# Redesigning a minibinder for POP5, change by change

The target was POP5 from Eucarida, a protein subunit of the RNA-processing enzymes ribonuclease P and MRP. The binding site ran from the face of its β-sheet along the adjoining helices, mixing hydrophobic patches with polar and charged residues.

Target sequence: MVRVKRRYLVAEVVPENPQKFKFHNKGLFEAVKSSVRQLHGDFGEAAVSNGMQVKYLNPETHLAFVRVLRGPHQLAASALSVISSIDGQPATLRMLYPAATIRHALLFVKKHHEEKLRELEASLKSPQEKDAWTSRKQQLTSSQSPSSPSS

The starting design was a 70-residue minibinder with two helices joined by a loop.

Starting sequence: SEEEGRRAVRRMLLRMLLKPLRQFQAIMTLVMDEMEEDPNMSEDDKRFFTAKANMLDSDIRNVEAALAQQ

Modelled complex:
């Protein structure tokens, strides 16, 4: 068992202007700290800052990951809703999942991606698109050997 | 042309697959970092996460290689 208990927040970053938004981990970290200070004061900010890690999972999908100690994680979670800018750029956050373990965070991200893939599959319009999708999906499963010839 | 249309559909679908895979890869990196920080992590857990990371890396490489051929 891990001696230090942590919690993991998976959130979506929603920039006002996604095309110009700069996804820098330090900026997001400072935005979370600032929002906690705003809502819960200097004590709250100090409590979350000890051991907090913030990282964008993928700039293209706008998902972010916040690791924080158990206890202070509630301050961070509540404060995400008051963020209105990151690095001076207008943006908001939506908390998607507060995970108790890193394994739960992994499973949520996996489920989230599977749901997005199902939505994408459902939006396919032509038989040509559906055939290509089915073929590629089968190629990525463990039930199929890699079949592409080298050439 | 029909072949150009089929290539465009394949490119679109490959890009649609790649985005979620890269998100999943990012979270797997965080999981691997957690394993290194936990001295009590079981060997079974290490094998489980390592196997998942390897499968994911292979899937991403396959999709990237397929895109390069378009």
């Amino acid at each position: 068992m891990v001696r230090v208990k942590r919690r993991y927040l998976v959130a979506e970053v929603v920039p006002e202007n996604p095309q110009k938004f700069k996804f820098h981990n330090k900026g997001l970290f400072e935005a979370v700290k600032s929002s906690v200070r705003q809502l819960h004061g200097d004590f709250g900010e100090a409590a979350v800052s000890n051991g907090m890690q913030v990282k964008y999972l993928n700039p293209e999908t706008h998902l972010a990951f916040v690791r924080v100690l158990r206890g202070p994680h509630q301050l961070a979670a509540s404060a995400l809703s008051v963020i209105s800018s990151i690095d001076g750029q207008p943006a908001t956050l939506r908390m998607l999942y507060p995970a108790a373990t890193i394994r739960h965070a992994l499973l949520f991200v996996k489920k989230h991606h599977e749901e997005k893939l199902r939505e994408l599959e459902a939006s396919l319009k032509s038989p040509q698109e559906k055939d290509a999708w089915t073929s590629r999906k089968q190629q990525l499963t463990s039930s199929q050997s890699p079949s592409s010839p080298s050439s | 042309s029909e072949e150009e249309g089929r290539r465009a559909v394949r490119r679109m679908l490959l890009r649609m697959l790649l985005k979620p895979l890269r998100q999943f890869q990012a979270i797997m990196t965080l999981v691997m970092d957690e394993m290194e920080e936990d001295p009590n992590m079981s060997e079974d857990d290490k094998r489980f996460f390592t196997a998942k990371a390897n499968m994911l890396d292979s899937d991403i490489r396959n999709v990237e290689a397929a895109l390069a051929q378009q």

All structures and outcomes described here were predicted by computer, and none was measured. Each round altered the best design so far and was compared with it.

## Round 1: Phe24 to Tyr and Glu34 to Lys

When Phe24 was changed to Tyr and Glu34 to Lys, the starting design was predicted to remain the better binder, and it was kept. On the binder's first helix, Phe24 had rested against target Val109 and Lys110, while Glu34 had hydrogen-bonded to target Tyr8 and formed a salt bridge with target Arg67.

The variant could not be placed reliably on the target, so its contacts were unknown. A positive charge facing Arg67 or a hydroxyl in a nonpolar contact could each have been responsible.

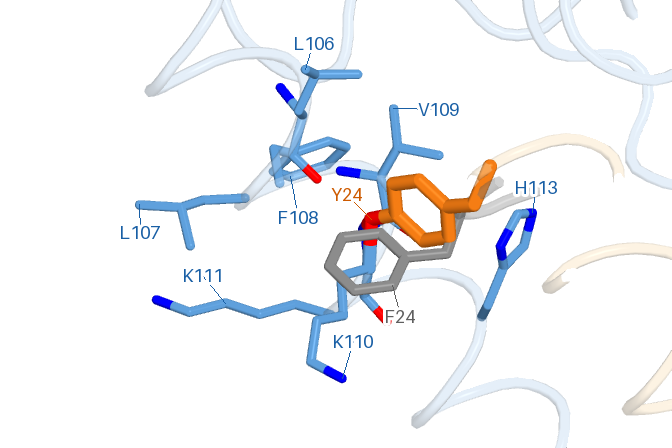
Phe24 to Tyr, with the old side chain in gray, the new one in orange and target residues, including Val109 and Lys110, in blue. Dashes in these pictures mark polar contacts in a single prediction; the text follows the consensus of the predictions, so the two can differ.

## Round 2: Pro20 to Gln

Within the binder, changing Pro20 to Gln greatly increased predicted affinity, and the change was carried forward. Proline had leaned on target His113. Glutamine kept that contact and added a hydrogen bond to the histidine's backbone. Nearby, binder Gln23 gained hydrogen bonds to target Tyr56 and Asn58, although binder Glu37 and Asp45 lost their salt bridges to the target.

Proline lacks the amide hydrogen that a regular helix needs, so replacing it probably steadied the first helix as well as supplying a polar contact.

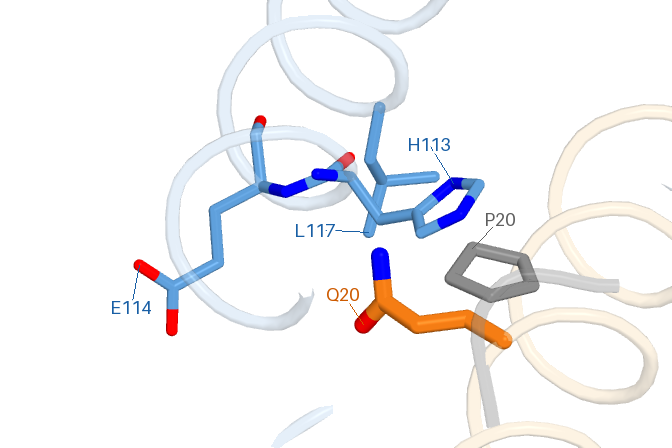
Pro20 to Gln, with target His113, Glu114 and Leu117.

## Round 3: Val9 to Arg and Met16 to Glu

The variant combining Val9 to Arg with Met16 to Glu was predicted to be affinity-enhancing and became the best design so far. Early in the first helix, Val9 had only grazed target Ser123 and Leu124. The longer arginine lay against target Leu124 and Lys125 and formed a salt bridge with Glu129, replacing the one from binder Arg6.

Binder Glu16 retained methionine's contact with target Leu117 and also reached Leu120. Fuller coverage of this end of the site may have helped, but neither change was tested alone.

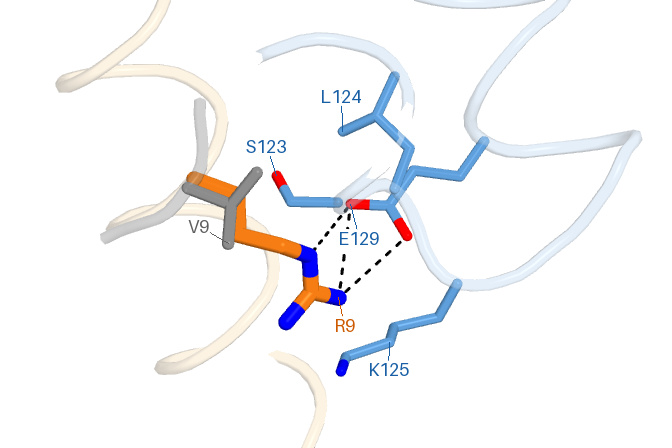
Val9 to Arg, with target Ser123, Leu124, Lys125 and Glu129.

## Round 4: Gln23 to Asp and Phe24 to Leu

With Gln23 changed to Asp and Phe24 to Leu, computed affinity was higher than that of the best design so far, and both changes were kept. Asp23 preserved glutamine's hydrogen bonds to target Tyr56, Asn58, Thr61 and His113, and added one from its own backbone to Tyr56. Leu24 still met target Val109, Lys110 and His113 but lacked phenylalanine's contact with Leu106.

A short hydrogen-bond acceptor plausibly suited this polar cluster, and a smaller neighbor may have let the helix settle. The gain belonged to the pair.

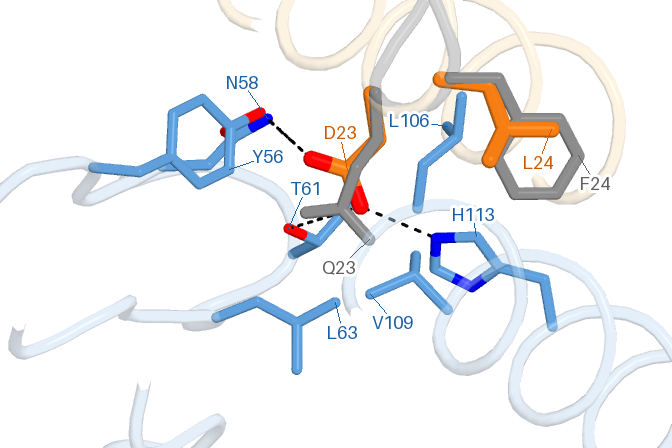
Gln23 to Asp and Phe24 to Leu, with target residues including Tyr56, Asn58, Thr61, Val109 and His113.

## Round 5: Asp59 to Met

Built into the best design so far, Asp59 to Met left predicted binding about the same and was not adopted. From the second helix, either side chain lay against target Thr141, and elsewhere binder Glu16 picked up a contact with target Lys116. Since a hydrophobic residue served as well as an acid, the charge at position 59 seemed to matter little.

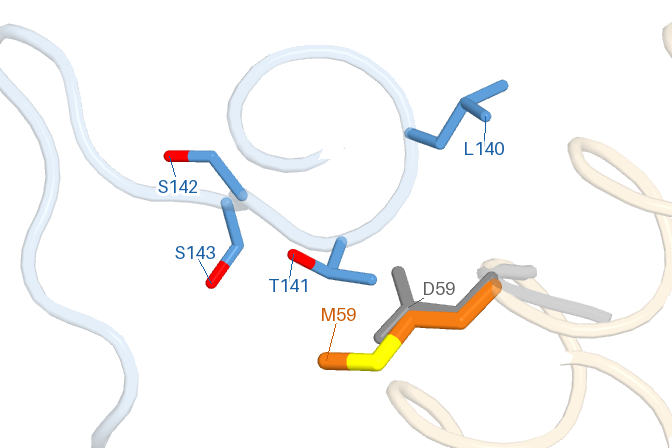
Asp59 to Met, with target Leu140, Thr141, Ser142 and Ser143.

## Round 6: Phe49 to His

When Phe49 was changed to His, the variant was predicted to roughly match the best design so far, so phenylalanine stayed. Its ring, on the second helix, had pressed against target Arg103, whereas the smaller, more polar histidine only brushed it. That packing apparently contributed little at this stage.

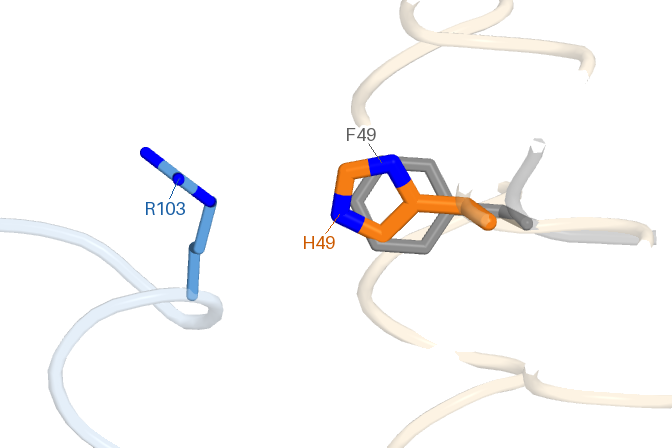
Phe49 to His, with target Arg103.

## Round 7: Ala66 to Glu

Changing binder Ala66 to Glu did not appreciably alter modelled affinity, and alanine was retained. Near the end of the second helix, glutamate kept alanine's contact with target Leu140 and added a salt bridge to Arg136. Binder Asp59 also gained hydrogen bonds to target Ser142. Polar groups give up contact with water in order to pair, which may be why these additions brought no clear benefit.

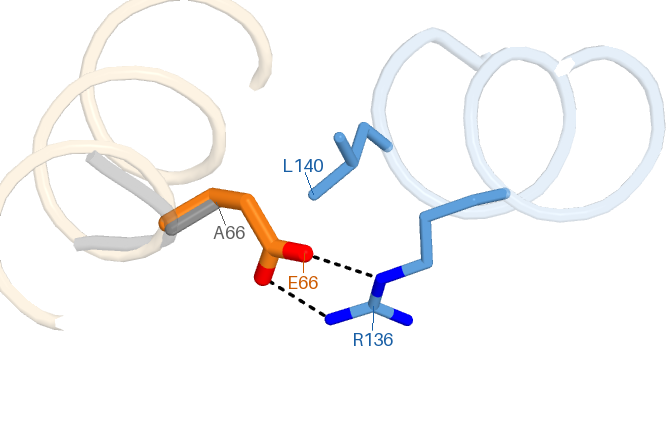
Ala66 to Glu, with target Arg136 and Leu140.

## Round 8: Leu14 to Tyr

The Leu14 to Tyr variant was predicted to be affinity-neutral and was set aside. From the first helix, leucine had touched target Trp133. Tyrosine also reached target Arg136 and Leu140 and hydrogen-bonded to the arginine. Meanwhile, binder Arg9 came close to the like charge of target Lys125, possibly offsetting the wider contact.

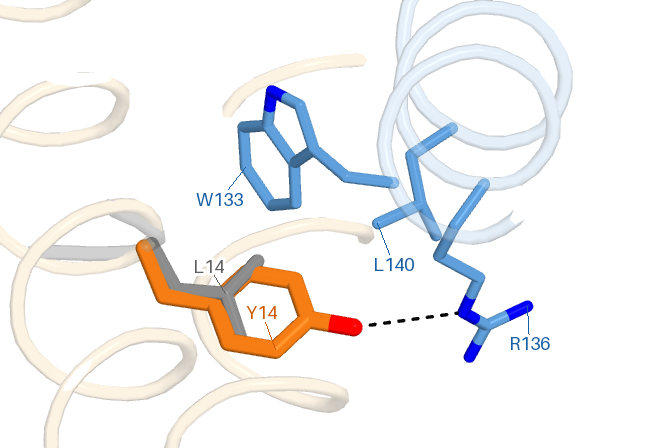
Leu14 to Tyr, with target Trp133, Arg136 and Leu140.

## Round 9: Lys52 to Tyr

With Lys52 changed to Tyr, expected affinity rose above that of the best design so far, and the change was carried forward. Lysine had made no lasting contact with the target. Tyrosine reached from the second helix to target Leu106 and Lys110, and binder Leu24 now met Leu106 too. Binder Glu34 traded its hydrogen bond to target Tyr8 for one to the backbone of target Ile102.

An aromatic ring can cover both a leucine and the hydrocarbon stem of a lysine, so tyrosine probably extended the interface's hydrophobic center. It also removed a positive charge near target Lys110.

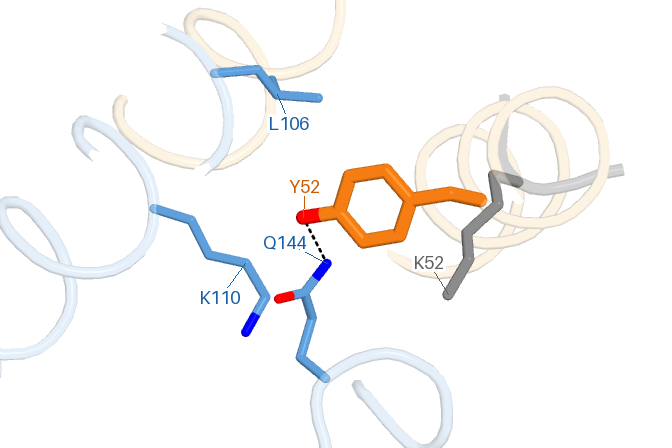
Lys52 to Tyr, with target Leu106, Lys110 and Gln144.

## Round 10: Asp38 to Glu

Introduced into the best design so far, Asp38 to Glu preserved predicted binding without improving it, and aspartate stayed. Either acid formed a salt bridge from the binder's loop to target Arg103, suggesting that the pairing tolerated the extra length. New contacts from binder Phe48 to target Ser147 and Ser148 made no evident difference.

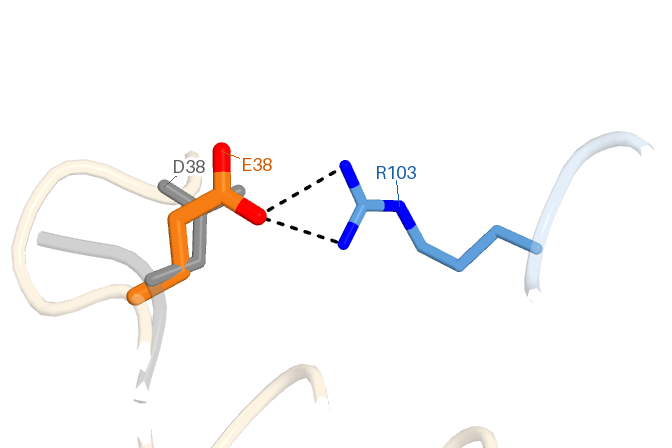
Asp38 to Glu, with target Arg103.

## Round 11: Ile27 to His

When Ile27 was changed to His, the best design so far was predicted to remain by far the better binder, and the change was rejected. Isoleucine had projected from the first helix among target Tyr56, Phe65, Leu106 and Val109, where sheet meets helix. Histidine lost Tyr56 and Val109, though it touched target Ala105 and hydrogen-bonded to the backbone of Ile102. Binder Asp23 also lost its packing and backbone hydrogen bond with Tyr56.

A flat, polar ring likely fitted this hydrophobic pocket poorly, at a cost the new hydrogen bond could not repay.

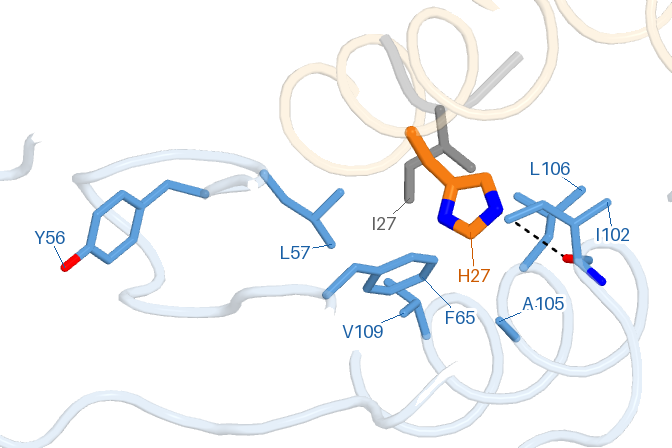
Ile27 to His, with target residues including Tyr56, Phe65, Ile102, Leu106 and Val109.

## Round 12: Leu24 to Met and Ile27 to Asn

Together, Leu24 to Met and Ile27 to Asn decreased the binder's predicted affinity, and neither was kept. Methionine reproduced leucine's contacts. Asparagine still met target Tyr56 and Phe65 but lost Leu106 and Val109, and binder Val31 parted from target Ile102 and Arg103. These losses pointed to the polar residue at position 27, although this round alone could not separate the changes.

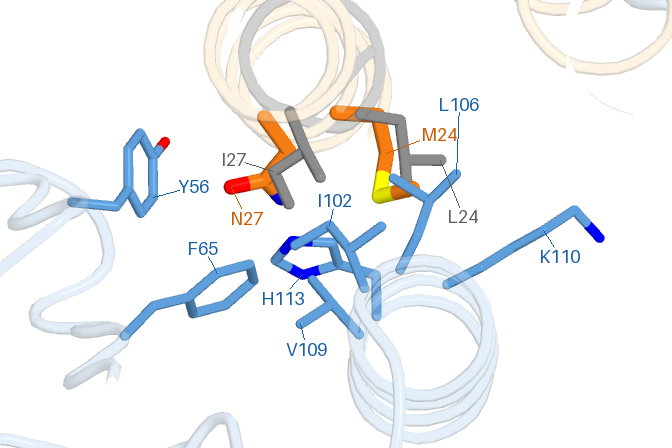
Leu24 to Met and Ile27 to Asn, with target residues including Tyr56, Phe65, Leu106 and Val109.

## Round 13: Glu34 to Val and Asn62 to Asp

The variant pairing Glu34 to Val with Asn62 to Asp was predicted to be affinity-reducing and was discarded. Glu34 had hydrogen-bonded to the backbone of target Ile102 and Arg103 and formed a salt bridge with Arg103. These residues begin a helix, where free backbone amides welcome an acid. Valine offered only nonpolar contact with target Tyr8 and Ile102.

On the second helix, Asn62 had hydrogen-bonded to the backbone of target Leu140, whereas aspartate found no stable partner. The binder also shifted on the target, and either change could have caused the decline.

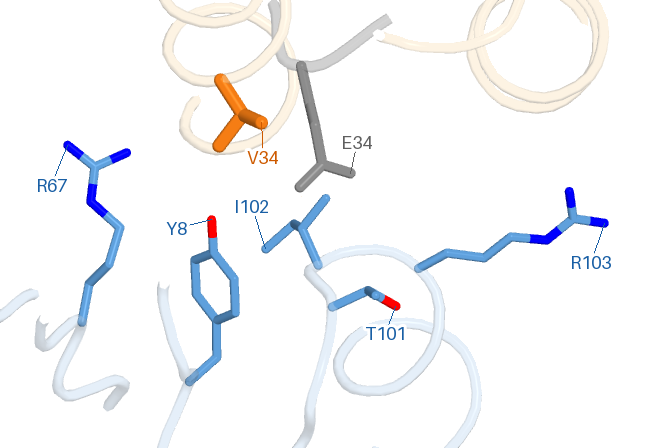
Glu34 to Val, with target Tyr8, Arg67, Thr101, Ile102 and Arg103.

## Round 14: Leu24 to Met and Gln69 to Asn

With Leu24 changed to Met and Gln69 to Asn, computed affinity was about that of the best design so far, which stayed in place. Like leucine, methionine contacted target Leu106, Val109, Lys110 and His113. At the binder's tip, Gln69 had scarcely reached target Arg136, and asparagine made no consistent contact. Tolerance of Met24 here strengthened the inference that Asn27 had caused the loss in round 12.

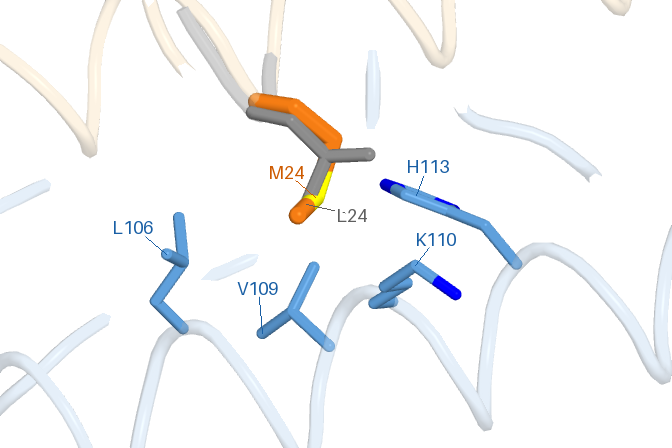
Leu24 to Met, with target Leu106, Val109, Lys110 and His113.

## Round 15: Gln20 to Asn and Met55 to Leu

Engineered into the best design so far, Gln20 to Asn and Met55 to Leu left modelled binding essentially unchanged and were not retained. Asparagine still touched and hydrogen-bonded to target His113, though no longer to its backbone. On the second helix, Met55 had skimmed target Ser143, while leucine rested on Ser142. The result fitted the idea that removing proline had mattered more than glutamine's particular bond.

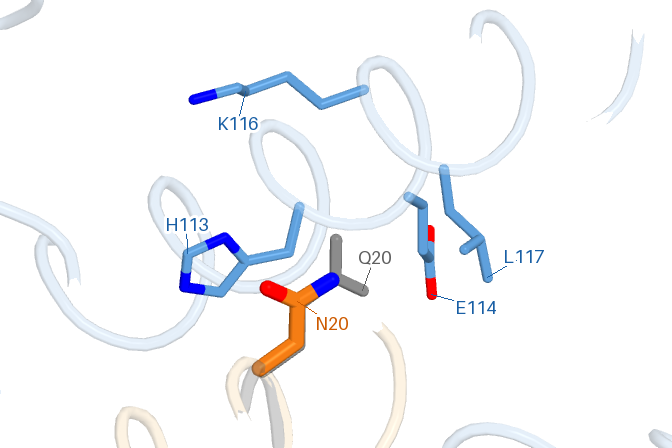
Gln20 to Asn, with target His113, Glu114, Lys116 and Leu117.

## Round 16: Met35 to Glu and Asp59 to Pro

When Met35 was changed to Glu and Asp59 to Pro, the best design so far was predicted to be much the stronger binder, and both changes were dropped. Neither residue at binder position 35 held a contact with the target. Pro59 still touched target Thr141 but lost aspartate's hydrogen bond to Ser143, and several first-helix contacts were rearranged.

Because methionine had been tolerated at position 59, distortion of the second helix by proline was a likelier cause than loss of the acid. An effect of Glu35 could not be excluded.

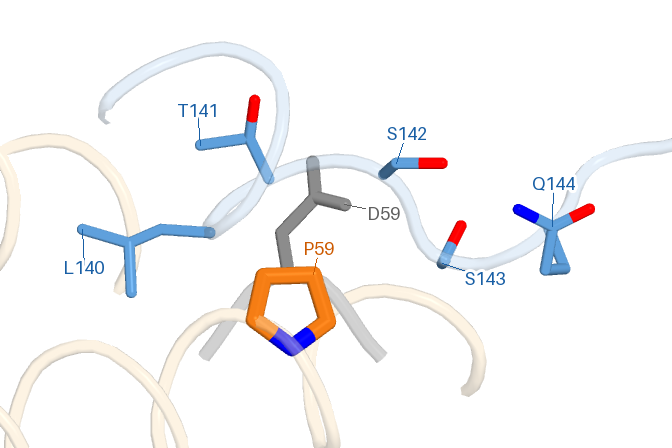
Asp59 to Pro, with target Leu140 through Gln144.

## The final design

The best design overall came from round 9 and was predicted to bind far better than the start. It carried Val9 to Arg, Met16 to Glu, Pro20 to Gln, Gln23 to Asp, Phe24 to Leu and Lys52 to Tyr.

Final sequence: SEEEGRRARRRMLLRELLKQLRDLQAIMTLVMDEMEEDPNMSEDDKRFFTAYANMLDSDIRNVEAALAQQ

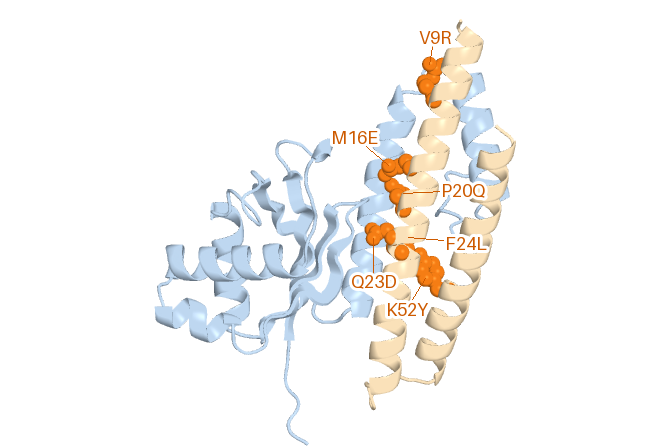
The final complex, with the target in pale blue, the binder in pale orange and the side chains that differ from the start as orange spheres.

## What POP5 wants from a binder

The predictions favored a hydrophobic center over target Tyr56, Phe65, Leu106 and Val109. Isoleucine at binder position 27 filled it, leucine or methionine at 24 flanked it, and tyrosine at 52 extended it toward target Lys110.

Around that center, they favored well-matched polar residues: glutamine or asparagine at binder position 20 beside target His113, and aspartate at 23 among target Tyr56, Asn58, Thr61 and His113. Glutamate at binder position 34 and an acid at 38 paired with target Arg103. At the other end, binder Arg9 paired with target Glu129, and binder Glu16 lay along target Leu117 and Leu120. The support for positions 9, 16, 23, 24 and 34 came only from paired changes.

The predictions argued against polar residues at binder position 27, proline within either helix and, less certainly, giving up the acid at 34. Extra peripheral contacts from positions 14 and 66 brought no predicted gain.